The target is an HPF/RaiA family ribosome-associated protein.

Target sequence: MKLKLTVKNKIINASEKMSLLKLIKSQLAKHALNIRKVEIQINDLSNERHGTLQQCKINILLPGLPSINVNTKGRSMLQAIKRALKSLQHILVNKYQSSQPSS

Starting nanobody (VHH), numbered sequentially along the chain: QVQLVESGGGSVQAGGSLRLSCVASGDTKIIAAMGWFRQAPGKEREGVAALNGFNDNTYYADSVKGRFTVSLDNAKNTVYLQMNSLKPEDTALYYCAALSYSRSRLLAPENYNYWGQGTQVTVSA

Predicted structure:
């Protein structure tokens, strides 16, 4: 499972970028054998009209299957990312796992 | 479920301009691509312009390159089609469409799973 993170219209340091990659990798680890590549784009959409707005786009490349794409928004970069990961996990569970671990 | 609503259609003389809008609502987080399609009477539906929702790359039919521009307002989930230098052969019912997973051939109507009702564009000589 290969990860690529791009941040647009905002500057983040290398430590922050690595922390985000670690979070994303850990949250998708259960599906790593089914995922070839994860492309992540974080975009700062903030302006005077709607105030603070962060967007997270994630594209998941699945060998032999259509790719999965999600596009979420939040008031912070982390909120947008967490919303995207939640949506992806629901989609991946429905697509690949008929039996989930009991909690 | 995604709902698509087009607007901005109308009548214009050849050489004129129109701007179409398409607002996406509902479960918009699953949209991977959006496109504009058209169907003239007696013809099959054809791709006009499309936009990849991840990387914002744009794709155009050869017949409209240089005249039409597709764009996306990410904050409003709205795709636009700016149509300049309109010709009578551009007369058609224009549809907005959305695709819930990434695919190649974004101008192929068979790849799209959400459709608007269409807006009429009429270009008189």
């Amino acid at each position: 499972m290969k990860l690529k993170l791009t941040v647009k219209n905002k500057i983040i340091n290398a430590s922050e970028k690595m922390s985000l990659l670690k979070l994303i990798k850990s949250q998708l680890a259960k599906h790593a054998l089914n995922i070839r590549k994860v492309e992540i784009q974080i975009n700062d959409l903030s302006n005077e009209r709607h105030g603070t707005l962060q967007q997270c786009k994630i594209n998941i490349l699945l060998p032999g299957l259509p790719s999965i794409n999600v596009n979420t928004k939040g008031r912070s970069m982390l909120q947008a990312i967490k919303r995207a990961l939640k949506s992806l996990q629901h989609i991946l569970v429905n697509k690949y796992q008929s039996s989930q671990p009991s909690s | 479920q995604v709902q698509l609503v087009e607007s901005g259609g109308g009548s214009v003389q050849a050489g004129g301009s129109l701007r179409l809008s398409c607002v996406a609502s509902g479960d918009t987080k699953i949209i991977a691509a959006m496109g504009w399609f058209r169907q003239a009477p007696g013809k099959e539906r054809e791709g006009v312009a499309a936009l990849n929702g991840f990387n914002d790359n744009t794709y155009y039919a050869d017949s409209v390159k240089g005249r039409f521009t597709v764009s996306l307002d990410n904050a409003k989930n709205t795709v636009y089609l700016q149509m300049n230098s309109l010709k009578p052969e551009d007369t058609a019912l224009y549809y907005c469409a959305a695709l819930s997973y990434s695919r190649s051939r974004l101008l192929a109507p068979e790849n799209y799973n959400y459709w608007g009702q269409g807006t009429q564009v009429t270009v008189s000589a």

All structures here are modelled, and every outcome is a prediction drawn from those models rather than a measurement.

## Candidate 1

The binder takes F to M at position 54 (CDR2) and S to G at position 102 (CDR3). F54 lies across the target's strand residues E39, Q41, K57, I58 and N59, with a backbone hydrogen bond to Q41. S102 pairs backbone to backbone with target S67.

The pair is predicted to be strongly deleterious. No reliable binding mode emerges, perhaps because the aromatic ring is gone or because glycine loosens CDR3.

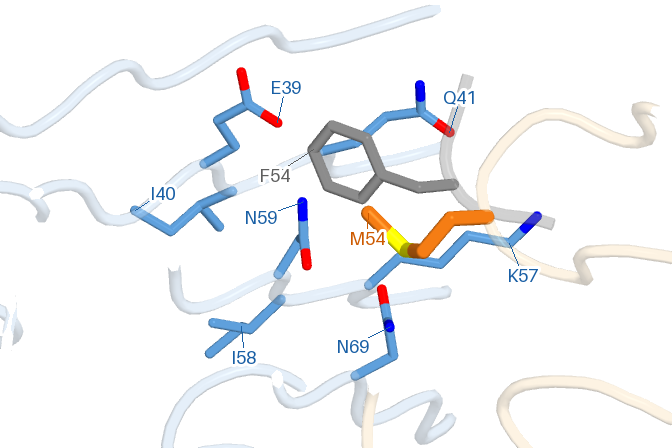
F to M at position 54 near target Q41, K57 and N59, with the old side chain gray, the new one orange and target residues blue. Dashes in these pictures mark polar contacts in a single prediction; only those that persist from model to model count as bonds in the text.

## Candidate 2

The starting design now receives K to S at position 29 (CDR1) and L to A at position 99 (CDR3). K29 bonds backbone to backbone with target N71 and rests against T72 and S87, while L99 has no consistent target contact.

The predicted effect is neutral, and neither mutation is kept. S29 retains the backbone bond without the packing, which suggests that the lysine side chain contributes little.

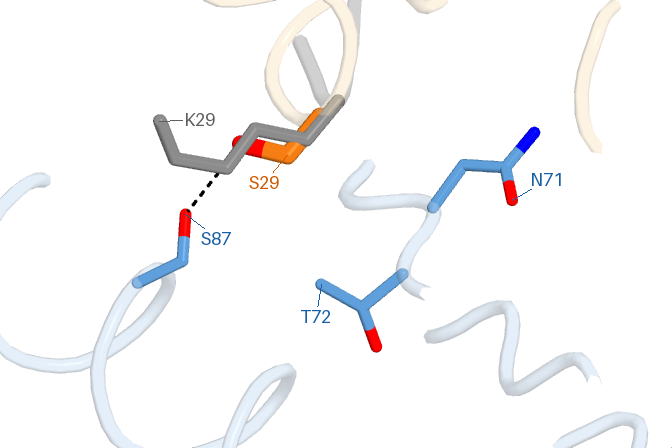
K to S at position 29, beside target N71, T72 and S87.

## Candidate 3

Next come A to H at position 32 (CDR1) and Y to H at position 101 (CDR3). A32 sits against target N69, and Y101 grazes target P66 and S67.

Together they are predicted to be highly deleterious, leaving the binder without a clear placement. Histidine may crowd the space alanine occupies, though either mutation could be responsible.

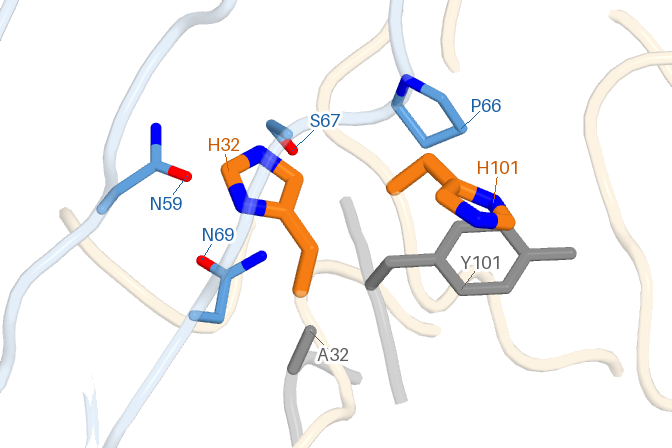
A to H at position 32 and Y to H at position 101, with target N59, P66, S67 and N69.

## Candidate 4

Y to S at position 101, alone, replaces the ring that skims target P66 and S67.

This is predicted to be neutral, so the starting design stays. Serine brushes the same residues, implying that the ring adds little.

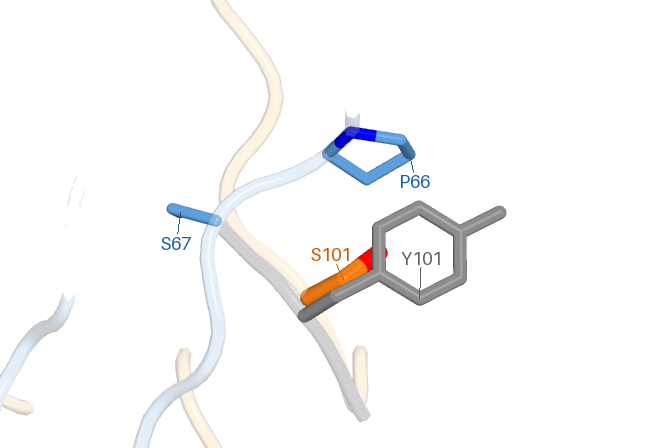
Y to S at position 101, near target P66 and S67.

## Candidate 5

F to D at position 54 puts a short acid where the ring covers the target strands around E39, Q41 and N59.

The prediction is strongly deleterious, with no convincing complex. Aspartate probably cannot replace the ring's broad packing surface, and its charge may repel target E39.

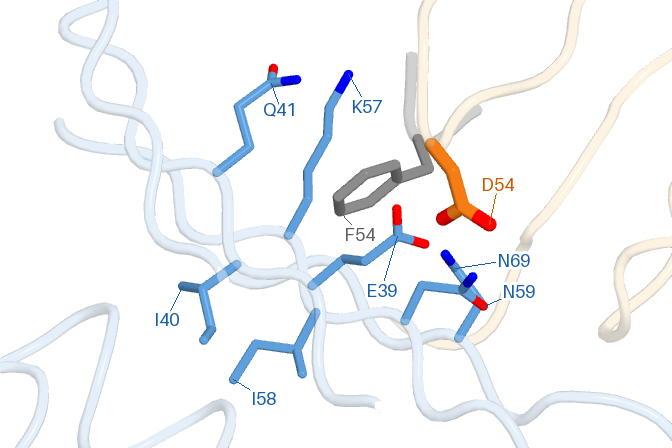
F to D at position 54, overlaid on the earlier pose near target E39, Q41 and K57.

## Candidate 6

CDR2 takes G to D at position 53 and F to V at position 54. The G53 backbone hydrogen-bonds to target K57, which also forms part of the patch under F54.

These mutations are predicted to be severely deleterious, and the binding mode becomes uncertain. Valine is hydrophobic but may be too small to cover the patch; the aspartate's share is unknown.

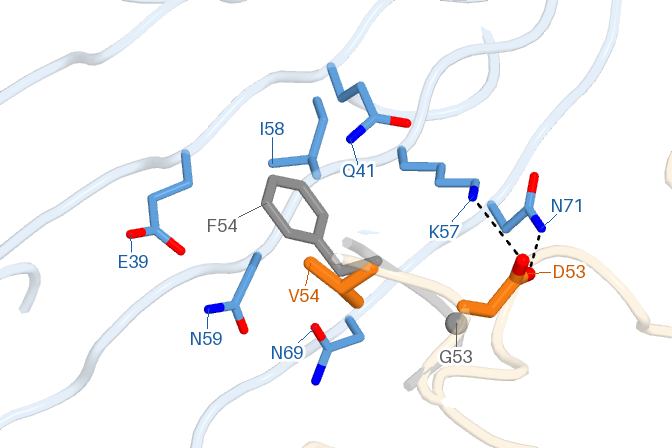
G to D at position 53 and F to V at position 54, with target Q41, K57 and N71.

## Candidate 7

The same positions take G to E at position 53 and F to I at position 54, again altering residues that contact target K57 and its neighbours.

A large deleterious effect is predicted, without a dependable docked structure. A branched side chain may substitute poorly for a flat ring, although the added charge could also matter.

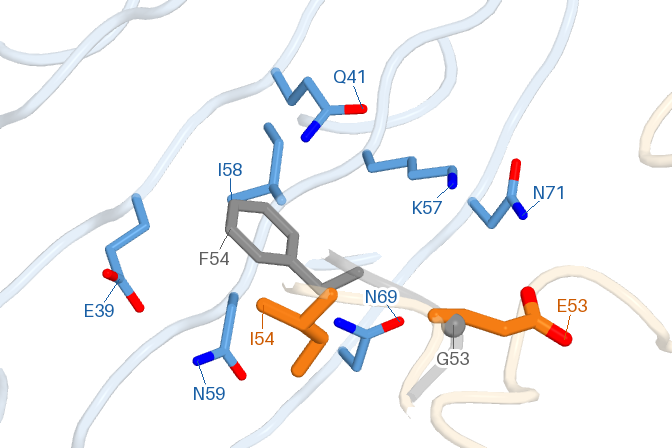
G to E at position 53 and F to I at position 54, overlaid on the earlier pose near target Q41, K57 and N71.

## Candidate 8

D to E at position 56 lengthens, by one methylene, the CDR2 acid that forms a salt bridge with target K57.

The mutation is predicted to be strongly beneficial, making this the best design so far. E56 forms the same bridge, so the contacts alone do not explain the gain. Its extra reach may let the charges meet with less strain.

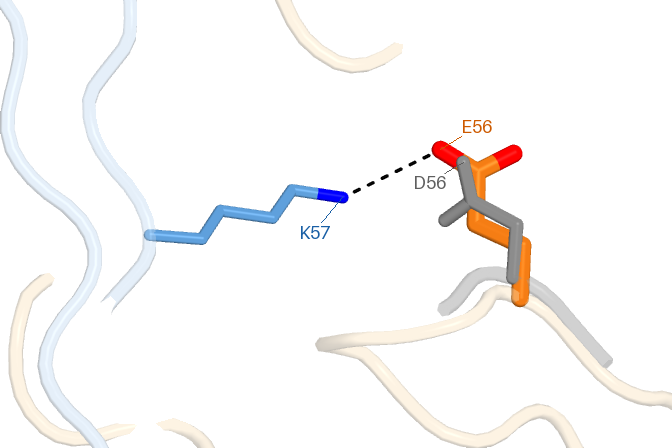
D to E at position 56, with target K57.

## Candidate 9

With E56 carried forward, the mutation is F to L at position 54. Here the ring covers target E39 through Q41 and K57 through N59.

Leucine is predicted to be highly deleterious and yields no reliable placement. Since nothing else changes, hydrophobicity alone seems insufficient, and the ring's shape probably matters.

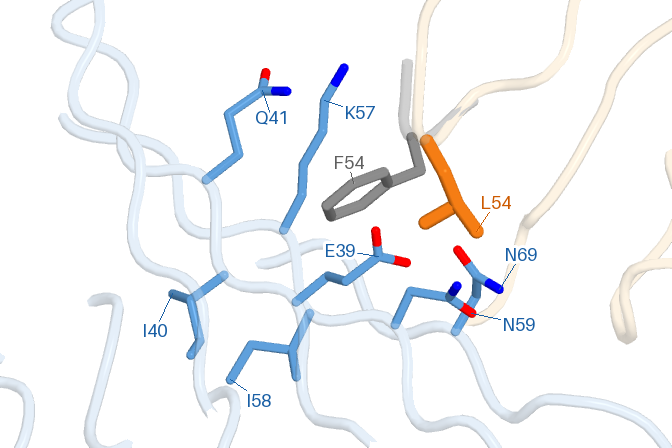
F to L at position 54, overlaid on the earlier pose near target Q41, K57 and N59.

## Candidate 10

This candidate combines E to W at position 56 with S to F at position 102. E56 pairs with target K57, while S102 now only brushes target N59, P66, S67 and N69.

The combination is predicted to be strongly deleterious, with no well-defined complex. Tryptophan cannot form the salt bridge, and either bulky ring might crowd the interface.

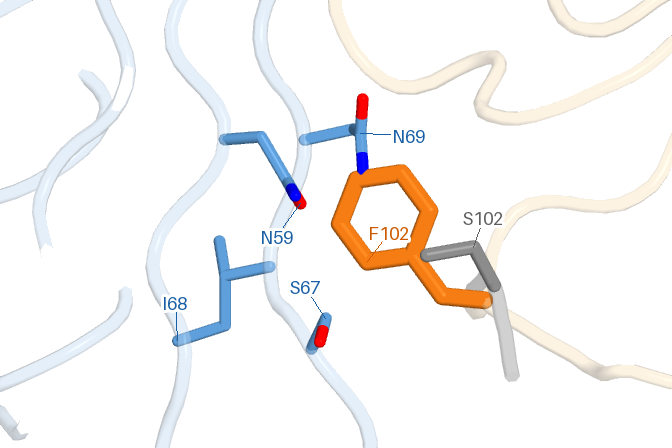
S to F at position 102, overlaid on the earlier pose near target N59, S67, I68 and N69.

## Candidate 11

T to H at position 28 (CDR1) accompanies R to Q at position 103 (CDR3). T28 lightly touches target N71, as R103 does target P66.

The predicted outcome is severely deleterious, and the binder's position is unresolved. Such faint original contacts do not explain the loss.

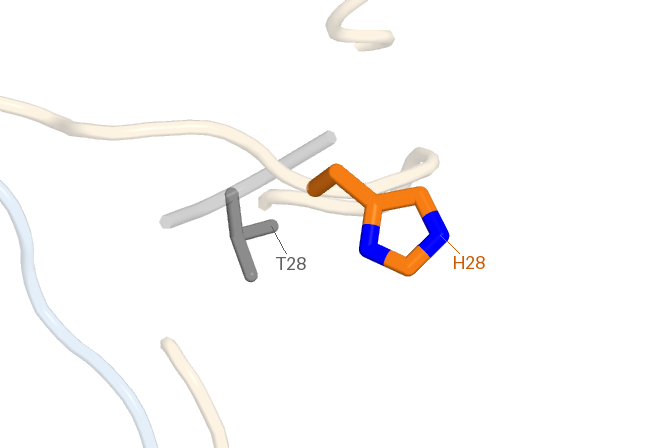
T to H at position 28, overlaid on the earlier pose, with no target residue close enough to draw.

## Candidate 12

The mutations are T to V at position 28, which skims target N71, and F to W at position 54, over the target patch around Q41 and N59.

They are predicted to be strongly deleterious, giving no trustworthy binding mode. Tryptophan's larger ring may fit less well, but the valine could also contribute.

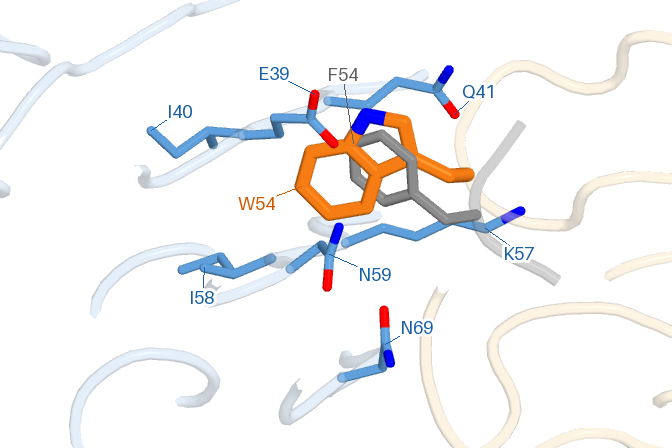
F to W at position 54, with target E39, Q41, K57 and N59.

## Candidate 13

F to W at position 54 now comes with Y to L at position 101. F54 covers its usual strand patch, and Y101 here leans on target P66.

This pair is also predicted to be highly deleterious. W54 keeps the phenylalanine's contacts, but L101 only grazes target S67 and K95, and the binder's framework N74 loses its hydrogen bond to target K57. The larger ring may disturb that lysine's surroundings, though neither mutation is tested alone.

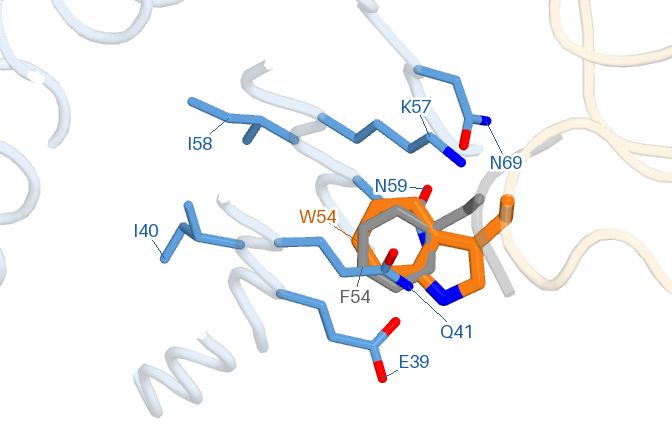
F to W at position 54, among target I40, Q41, K57 and I58.

## Candidate 14

K to Q at position 29 joins G to I at position 53. K29 bonds to the backbone of target N71 and lies against T72 and S87; the G53 backbone bonds to target K57.

The result is predicted to be beneficial, and both mutations join E56 in the best design so far. Both backbone bonds persist. Q29 gives up the lysine's packing, while I53 gains contact with target N71. Filling the space glycine leaves empty is a plausible reason, but the gain belongs to the pair.

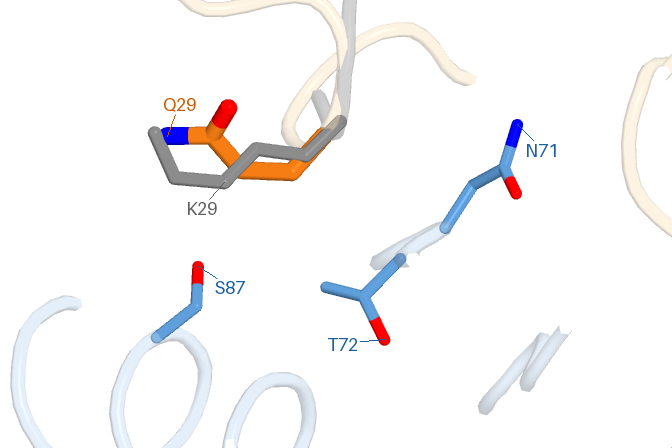
K to Q at position 29, beside target N71, T72 and S87.

## Candidate 15

E to G at position 56 removes the side chain that pairs with target K57.

A strongly deleterious effect is predicted. G56 makes no lasting target contact, and binder N74 loses its bond to K57. The binder's F54 gains a backbone bond to that lysine, apparently too little to replace the salt bridge.

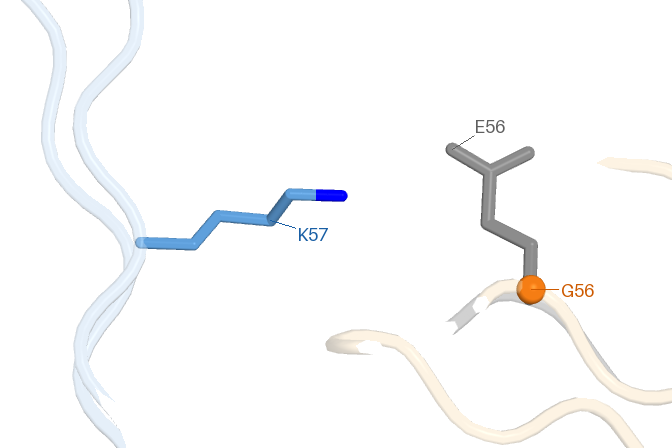
E to G at position 56, with target K57.

## Candidate 16

A to N at position 32 enlarges the small side chain resting on target N69.

The mutation is predicted to be deleterious. N32 keeps that contact and adds a hydrogen bond to the N69 backbone, but binder S102 loses its backbone pairing with target S67. The extra bulk may nudge CDR3 aside, costing more than the new bond returns.

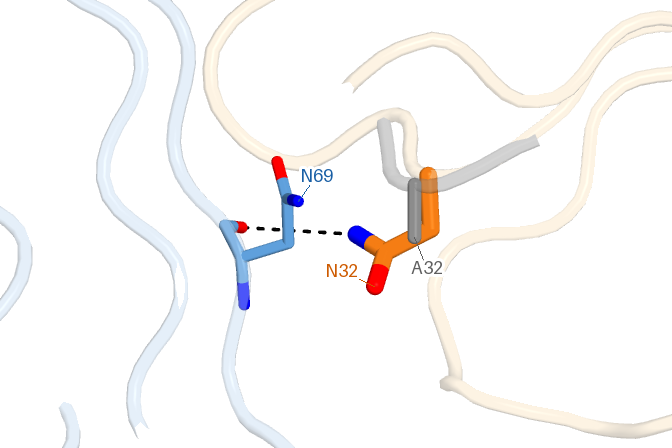
A to N at position 32, against target N69.

## Candidate 17

CDR3 takes Y to I at position 101 and R to M at position 103. In the best design so far, Y101 just reaches target S67 and I68, and R103 has no stable target contact.

The pair is predicted to be beneficial and is carried forward. I101 nestles against target I68 and the helix residue I91, and its backbone hydrogen-bonds with target N69, including a backbone-to-backbone link. M103 brushes target S67 and N69, while binder S102 now bonds to the S67 backbone through its side chain instead of its own backbone. Hydrophobic packing and strand pairing at position 101 likely help, though the methionine's role is not separated.

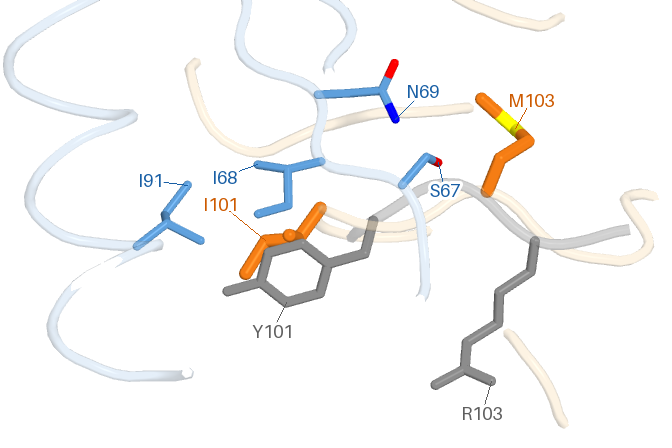
Y to I at position 101 and R to M at position 103, with target S67, I68, N69 and I91.

## Candidate 18

T to Y at position 28 is paired with E to D at position 56. T28 grazes target N71, and E56 bridges to target K57.

The prediction is strongly deleterious. Y28 only skims target N71 and K73, and D56 keeps the salt bridge. Binder I101 shifts from target I68 to P66 and loses its backbone pairing with N69, while binder K76 no longer sits near the like-charged target R49. Candidate 8 suggests that the shorter acid is costly, but the tyrosine may contribute too.

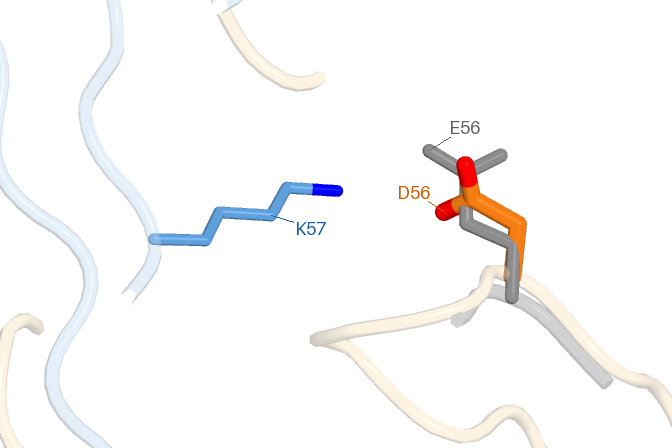
E to D at position 56, with target K57.

## Final design

Candidate 17 is the best overall, with a confidently modelled interface. It carries Q29, I53, E56, I101 and M103, together predicted to be strongly beneficial relative to the start.

Final sequence: QVQLVESGGGSVQAGGSLRLSCVASGDTQIIAAMGWFRQAPGKEREGVAALNIFNENTYYADSVKGRFTVSLDNAKNTVYLQMNSLKPEDTALYYCAALSISMSRLLAPENYNYWGQGTQVTVSA

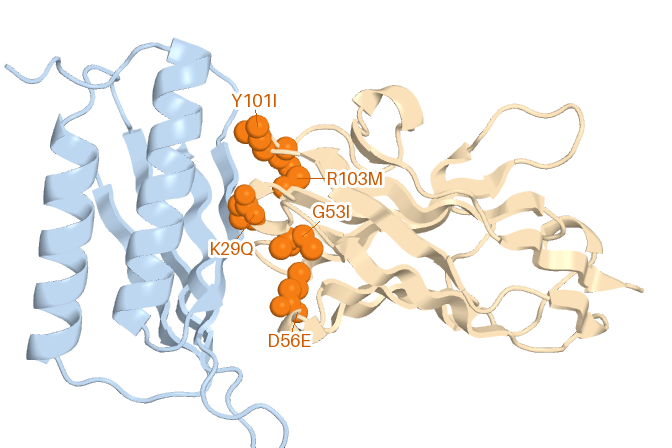
The final complex, with the target pale blue, the binder pale orange and side chains that differ from the start as orange spheres.

## What the predictions favor

The predictions favor a binder that grips the target's strands around K57 with CDR2. Position 54 wants phenylalanine, as every candidate replacing it fares far worse. Position 56 wants glutamate, which outperforms aspartate and glycine. The binder's framework helps: N74 hydrogen-bonds to target Q55, K57 and K73, and N77 to K73, although neither is varied here.

Along target S67 to N71, the models favor hydrogen bonds to the backbone from binder positions 29, 101 and 102, with a small alanine at position 32. Isoleucine suits position 53, against target N71, and position 101, against target I68 and I91, though these gains appear only alongside Q29 and M103 respectively.

The predictions argue against replacing the binder's F54, shortening or removing the acid at position 56, and enlarging position 32. Changes at position 28 also deserve caution, though all come with a second mutation. An added hydrogen bond may not pay if it unsettles a neighbouring loop.